# Mutating a minibinder against an Enterococcus DUF3173 protein

The target is a DUF3173 domain-containing protein from Enterococcus: MEKELDVMVSRSDLIEIGFKPTQASNMLKKSKEYLVKVEGVSFYDNRQINVVPARIIEKLFHIQISKREV

The starting design is a helical minibinder of 85 residues: MSVKEELKELKEEAKEALEKGKEEEVKEKIYEFLDILKENADQSKQFRDGAQIFEYIIRQLERTGKRKKRIKDILSIMQAIVKDL

The two are predicted to dock like this:
């Protein structure tokens, strides 16, 4: 249906994948900035929101988080 | 009444219910808020992403139980979503 929702990615998820803590924090920060500035979703500029859609991480950092092949 | 105004009222009702300690009513308003976001998820990026974030948060609430601190965080996010619509 039209109600498709993405997998959300946290700082801890990125660290578990193998990124350093500072890399994970920066990735979330840039992802939130992209969502706010480019996609126009201003509520991501909220301290209570500490996750971003996986699609944004994959788009900005050219990695694959969804483990479809496995 | 517009979808935004409906969501705004649900947020205010949830806030009032929390202040009165009516946790079941708070949950009812929160779930209704999510349902409306999901029903309108194709209208804008704000609705789509709002539904995504809010559903994630509700699933976390279900795991950790009905903590007042967690509910206050949810109300803050409801307000942020409404303002962005």

The target site includes the helical residues Leu35, Glu39, Ser42, Phe43 and Tyr44, together with loop stretches from Leu5 to Ser10, at Gly40 and Val41, and from Asn46 to Pro53. Every structure and binding outcome here comes from computation, not experiment.

All mutations are in the binder, and each trial is compared with the parent, the best design up to that point.

## Trial 1: Asp49 to His, Ala80 to Asp

Asp49 lies on helix 3 and Ala80 on helix 4. The starting design has no reliable placement on the target, so neither has known contacts. What is the predicted binding consequence?

Result: Improvement. This variant becomes the parent. His49 hydrogen-bonds to target Glu39 and Tyr44 and rests against Val41, Phe43 and Tyr44, while Asp80 hydrogen-bonds to target Asn46. A ring with polar nitrogens plausibly suits this partly aromatic, partly acidic patch better than a carboxylate, though either mutation could be responsible.

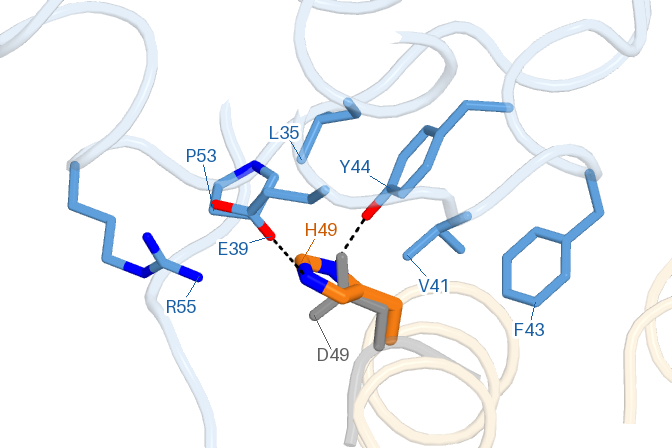
Asp49 to His near target Glu39, Phe43 and Tyr44, with the old side chain gray, the new one orange and target residues blue. Throughout, dashed lines are the polar contacts of just the one model drawn; only those that persist from model to model count as bonds in the text.

## Trial 2: Gln52 to Val, Tyr56 to Met

On helix 3, Gln52 contacts target Leu5, Asp6 and Met8, hydrogen-bonding to Asp6. Tyr56 lies against target Met8 and Val51. Is this pair predicted to gain affinity?

Result: No, predicted affinity falls, and the parent stays. The variant cannot be placed with confidence. Valine's short reach or the missing aromatic ring could be the cause.

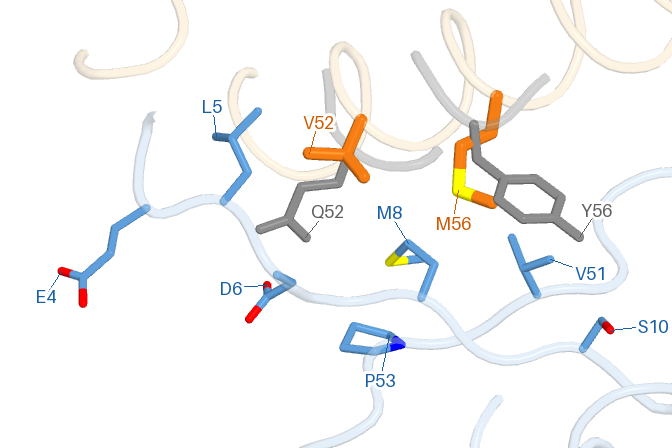
Gln52 to Val and Tyr56 to Met, near target Asp6, Met8 and Val51.

## Trial 3: Arg48 to Tyr, Ala51 to Gln, Ile77 to Val

On helix 3, Arg48 hydrogen-bonds to the backbone of target Glu4, and Ala51 grazes target Leu5. Ile77, on helix 4, meets target Gln48 and Ile49. How is the computed favourability of binding affected?

Result: It is essentially unaffected, so the parent stays. Tyr48 hydrogen-bonds to target Asp6, Gln51 still only grazes Leu5, and Val77 keeps contact with Ile49 alone. Binder Ser76 gains hydrogen bonds to target Asn46, while binder Ile53 leaves Phe43. These exchanges may cancel.

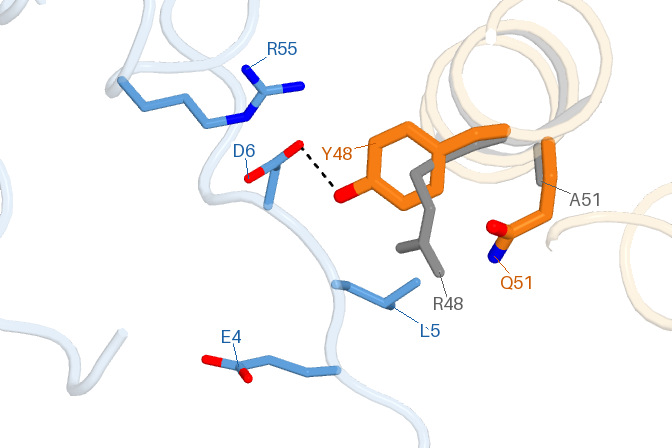
Arg48 to Tyr and Ala51 to Gln, near target Glu4, Leu5 and Asp6.

## Trial 4: His49 to Val

His49 hydrogen-bonds to target Glu39 and Tyr44 and nestles against Val41 and Phe43. Does valine impair predicted binding?

Result: Yes, predicted binding is severely impaired, and the parent stays. No dependable pose remains. Valine has neither a flat ring nor hydrogen-bonding side-chain atoms, which suggests that hydrophobicity alone is insufficient here.

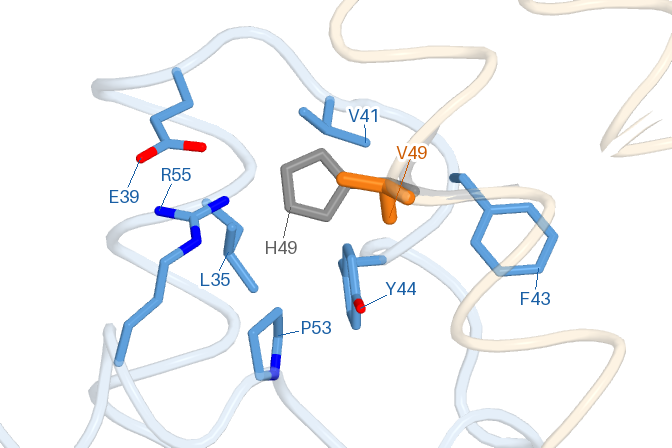
His49 to Val, near target Glu39, Val41, Phe43 and Tyr44.

## Trial 5: Tyr56 to Ile, Asp73 to Phe, Asp84 to Phe

Tyr56 covers target Met8 and Val51. On helix 4, Asp73 touches target Gln48, and Asp84 hydrogen-bonds to the side chain of target Ser42 and the backbone of Ser42 and Phe43. What verdict describes the predicted effect on binding?

Result: Decline. The predicted drop is large, the placement becomes uncertain, and the parent stays. Phenylalanine cannot reproduce the hydrogen bonds of Asp84, but any of the mutations may contribute.

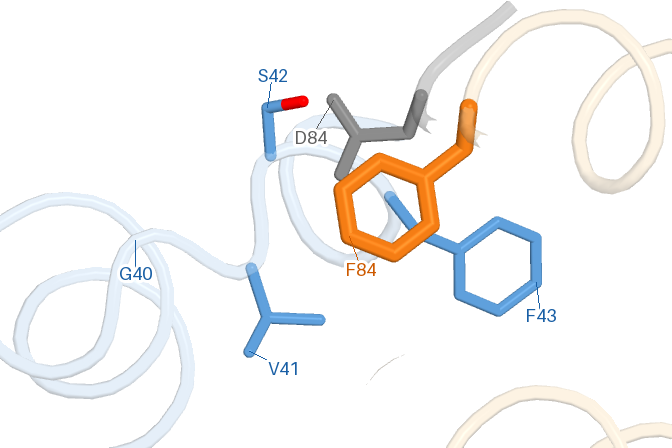
Asp84 to Phe, near target Ser42 and Phe43.

## Trial 6: Gln46 to Lys, Tyr56 to Gly, Ile81 to Leu

Gln46, on helix 3, hydrogen-bonds to the backbone of target Gly40. Tyr56 contacts target Met8 and Val51, and Ile81, on helix 4, leans on target Phe43. Is this a gain-of-affinity combination in the model?

Result: No, it reduces modelled affinity, and the parent stays. The model finds no convincing pose. Glycine removes the ring and tends to destabilise helices, making it a plausible but unproven cause.

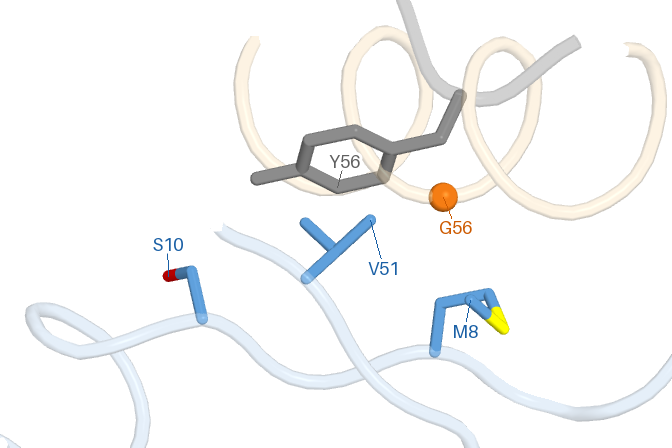
Tyr56 to Gly, near target Met8, Ser10 and Val51.

## Trial 7: Lys45 to Asn, Gln46 to Gly

On helix 3, Lys45 lies along target Glu39 and hydrogen-bonds to its backbone, as Gln46 does to the backbone of target Gly40. What happens to the computed favourability of binding?

Result: It goes down, and the parent stays. The binder's position is no longer well defined. Shortening both side chains probably puts the target backbone out of reach, and glycine may also loosen the helix.

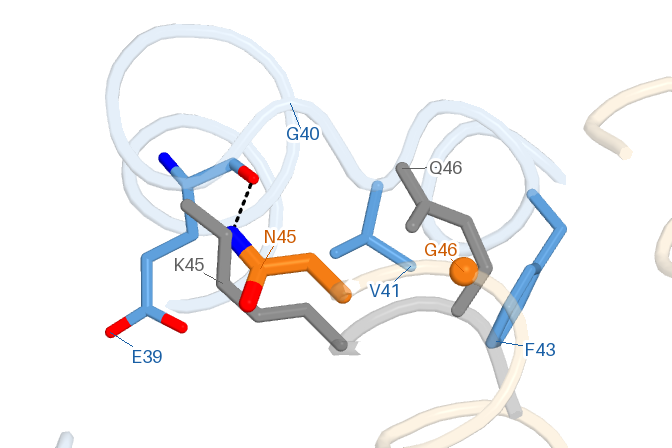
Lys45 to Asn and Gln46 to Gly, near target Glu39 and Gly40.

## Trial 8: Asp84 to Phe

Asp84, which hydrogen-bonds to target Ser42 and the Phe43 backbone, now changes alone. Does this impair predicted binding?

Result: Yes, predicted binding is impaired, with no trustworthy pose, and the parent stays. A carboxylate suits the backbone NH groups exposed at the start of a helix, and a phenyl ring probably leaves them unsatisfied. The drop is smaller than in trial 5, suggesting that the other mutations there added harm.

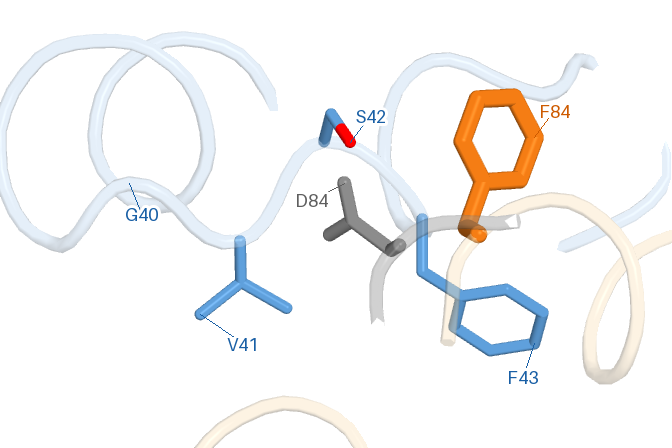
Asp84 to Phe, near target Val41, Ser42 and Phe43.

## Trial 9: Ile77 to Tyr

Ile77 sits against the target loop at Gln48 and Ile49. Describe the predicted binding consequence.

Result: None. The parent stays. Tyr77 keeps both contacts and adds a hydrogen bond to the Gln48 backbone. However, binder His49 loses its bond to target Glu39 and its contact with Phe43. The larger ring seems to fit, with gains offset elsewhere.

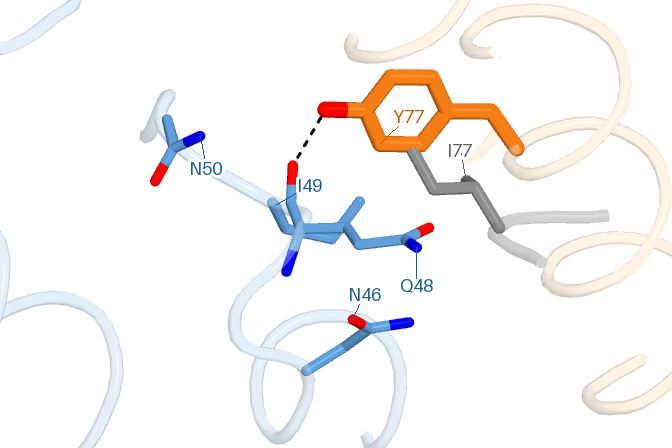
Ile77 to Tyr, near target Gln48 and Ile49.

## Trial 10: Arg48 to Lys, Asp73 to Leu

Arg48 hydrogen-bonds to the backbone of target Glu4, and Asp73 touches target Gln48. Is this pair expected to gain affinity?

Result: No, expected affinity is about the same, and the parent stays. Lys48 only brushes target Glu4, Leu5 and Asp6, while Leu73 keeps the Gln48 contact. Neither the arginine's hydrogen bond nor the aspartate's charge appears essential.

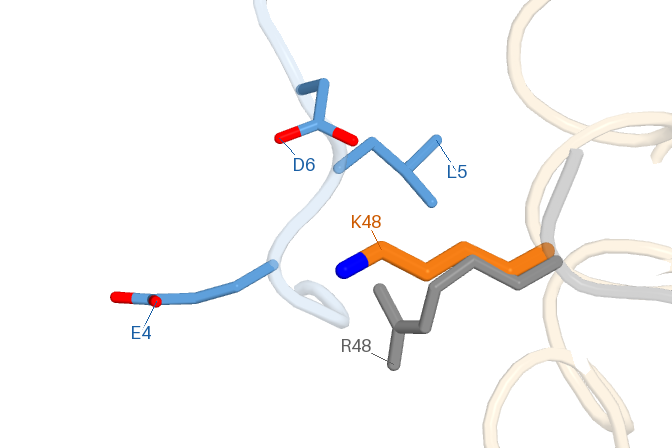
Arg48 to Lys, near target Glu4, Leu5 and Asp6.

## Trial 11: Gln52 to Leu, Ile77 to Val, Asp80 to Ser

Gln52 hydrogen-bonds to target Asp6, between Leu5 and Met8. Ile77 contacts target Gln48 and Ile49, and Asp80 hydrogen-bonds to target Asn46. How does the computed favourability of binding respond?

Result: It hardly moves, so the parent stays. Leu52 lies against Asp6 and Met8 without hydrogen bonds, Val77 retains Ile49, and Ser80 still bonds to Asn46. Binder Asp84 loses part of its hold on target Ser42. Nonpolar contact may substitute for the glutamine's bonds.

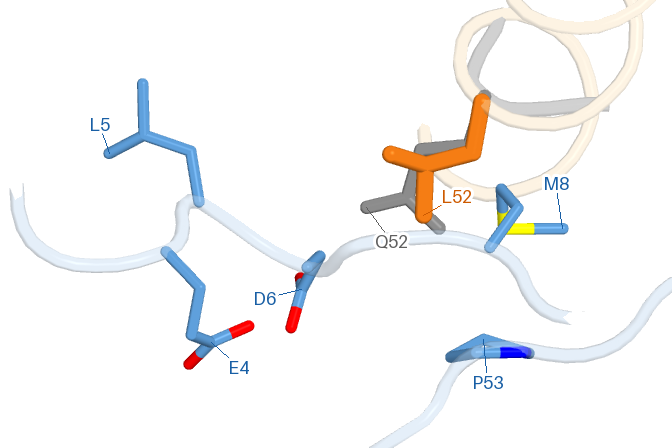
Gln52 to Leu, near target Leu5, Asp6 and Met8.

## Trial 12: Ile53 to Leu

Ile53, on helix 3, fits against a hydrophobic cluster of target Phe43, Tyr44 and Ile49. Does leucine impair predicted binding?

Result: No, predicted binding is left intact but no better, and the parent stays. Leu53 trades Tyr44 for target Met8, and binder His49 loses its hydrogen bond to Tyr44. The same volume, branched differently, apparently just redistributes the contacts.

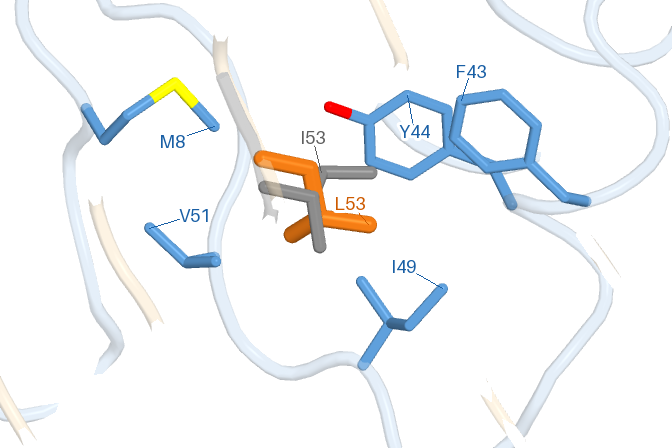
Ile53 to Leu, near target Met8, Phe43, Tyr44 and Ile49.

## Trial 13: Ile53 to Val

Ile53 again starts against target Phe43, Tyr44 and Ile49. What does valine do to predicted binding?

Result: Improvement. This variant becomes the parent. Val53 keeps those neighbours and adds target Val51. Binder Tyr56 gains a hydrogen bond to target Ser10, and binder Lys45 reaches Val41. Being smaller than isoleucine or leucine, valine may let helix 3 settle more snugly.

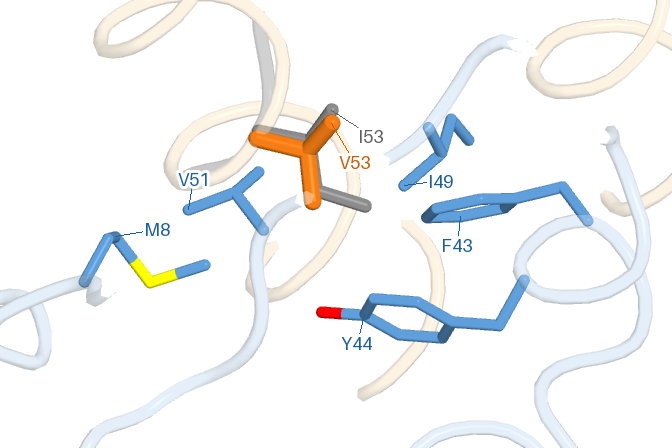
Ile53 to Val, near target Phe43, Tyr44, Ile49 and Val51.

## Trial 14: Asp42 to Ala

Asp42, on helix 2, touches target Lys3 near the target's N-terminus. Is alanine predicted to be a gain-of-affinity substitution?

Result: No, predicted affinity is essentially unchanged, and the parent stays. Ala42 makes no lasting target contact, while binder Arg48 forms a salt bridge with target Asp6. The Lys3 contact may be dispensable, or the bridge may compensate.

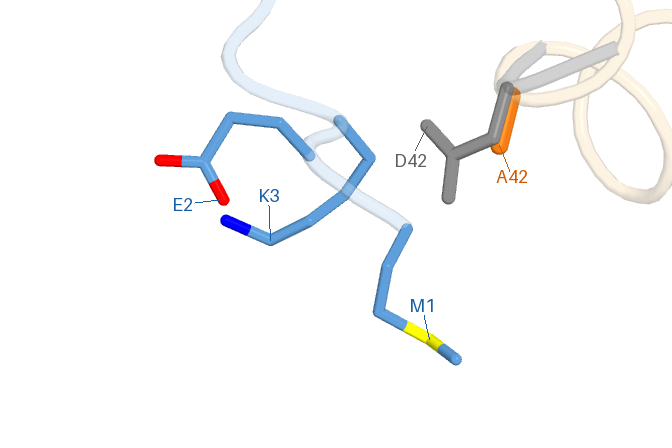
Asp42 to Ala, near target Met1, Glu2 and Lys3.

## Trial 15: Gln52 to Leu, Ile57 to Met, Asp73 to Ala

Gln52 contacts target Leu5, Asp6 and Met8, hydrogen-bonding to Asp6. Ile57, on helix 3, has no consistent target partner, and Asp73 touches target Gln48. How is the computed favourability of binding affected?

Result: It goes up, and all three mutations pass into the new parent. Leu52 rests on Asp6 and Met8, Met57 grazes target Gln48, and Ala73 keeps that contact. The contacts do not clearly explain the gain, and Leu52 was also part of a neutral combination in trial 11.

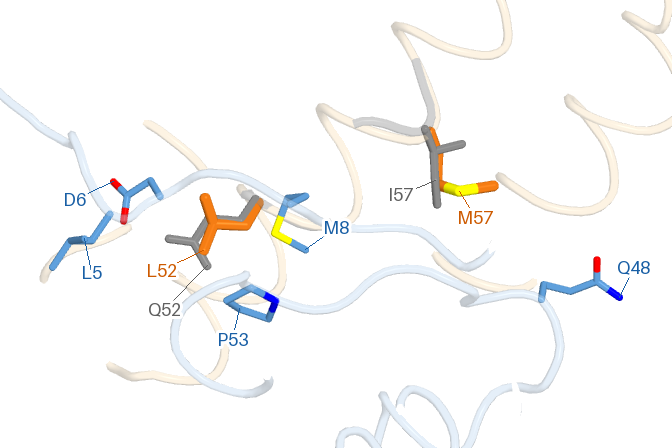
Gln52 to Leu and Ile57 to Met, near target Asp6, Met8 and Gln48.

## Trial 16: Glu55 to Arg, Ile77 to Val

Glu55, on helix 3, makes no persistent target contact, while Ile77 meets target Gln48 and Ile49. Does this pair impair predicted binding?

Result: No, it improves predicted binding, giving a new parent. Arg55 reaches target Leu5, and Val77 keeps only Ile49. Arginine's long aliphatic stem may extend the interface, and its charge may suit the acidic N-terminal stretch of the target, but neither mutation is tested alone.

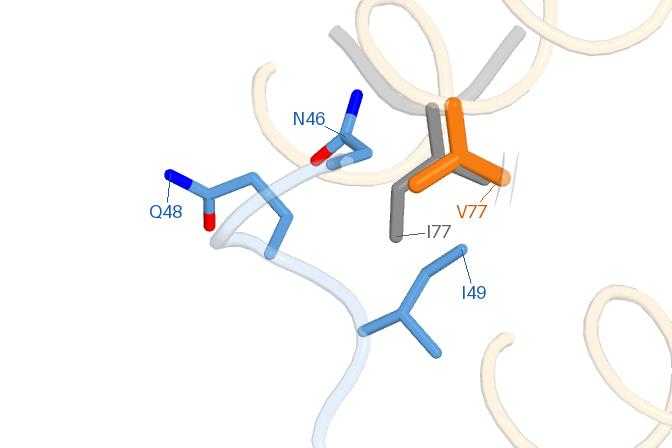
Ile77 to Val, near target Asn46, Gln48 and Ile49.

## Trial 17: Lys45 to Pro, Ser76 to Asn

Lys45 lies along target Glu39. Ser76, on helix 4, hydrogen-bonds to target Asn46 through both backbone and side chain. Which word describes the predicted binding consequence?

Result: None. The parent stays. Pro45 only skims target Glu39 and Val41, while Asn76 bonds to Asn46 and touches target Gln48. Proline may be tolerated because it sits near the start of helix 3, and asparagine preserves a polar partner for Asn46.

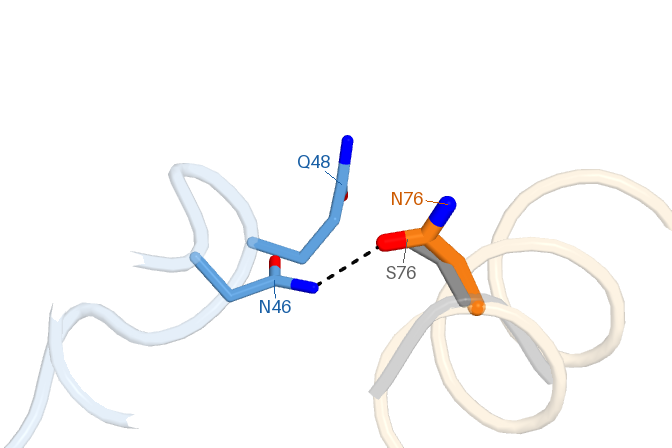
Ser76 to Asn, near target Asn46 and Gln48.

## Trial 18: Lys45 to Thr, His49 to Trp

Lys45 contacts target Glu39. His49 sits among target Val41, Phe43, Tyr44 and Pro53, hydrogen-bonding to Tyr44. Is this pair predicted to gain affinity?

Result: No, predicted affinity drops sharply, and the parent stays. Thr45 makes only glancing contact with Glu39 and Val41. Trp49 bonds to Glu39 and meets target Leu35, Val41 and Pro53, but loses Phe43 and Tyr44. Since trial 17 tolerates losing Lys45, an oversized ring is the likelier cause, though it is not isolated.

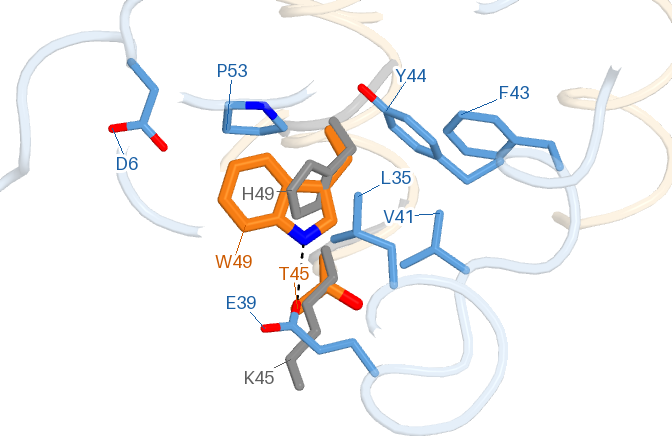
His49 to Trp and Lys45 to Thr, near target Leu35, Glu39, Phe43 and Tyr44.

## What this target wants from a binder

The best design overall comes from trial 16: MSVKEELKELKEEAKEALEKGKEEEVKEKIYEFLDILKENADQSKQFRHGALVFRYMIRQLERTGKRKKRIKAILSVMQDIVKDL

It carries His49, Leu52, Val53, Arg55, Met57, Ala73, Val77 and Asp80. Its modelled interface is confident, and it is predicted to bind far better than the starting design.

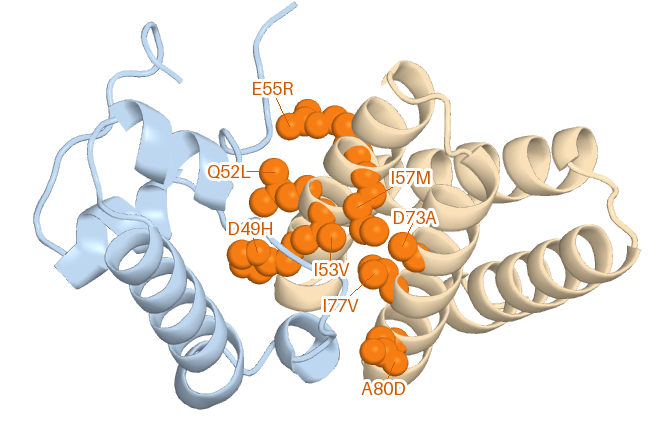
The final complex, with the target pale blue, the binder pale orange and side chains that differ from the start as orange spheres.

On binder helix 3, the predictions favor histidine at 49, a compact polar ring against target Phe43 and Tyr44, and a small hydrophobic valine at 53, beside target Tyr44 and Ile49. Leu52 and Arg55 cover the target's N-terminal loop. Tyr56, against target Val51, and Gln46, bonded to the Gly40 backbone, seem worth keeping: every variant replacing either fares worse, although always with other mutations.

On helix 4, they favor aspartate at 84 for the backbone of target Ser42 and Phe43, and hydrogen-bonding side chains at 76 and 80 for target Asn46. Ile81 contacts target Phe43, and Val77 contacts target Ile49. Binder positions 42, 48, 73 and 77 appear more forgiving.

The predictions argue against valine at 49 and phenylalanine at 84 and, less directly, against tryptophan at 49 and glycine at 46 or 56.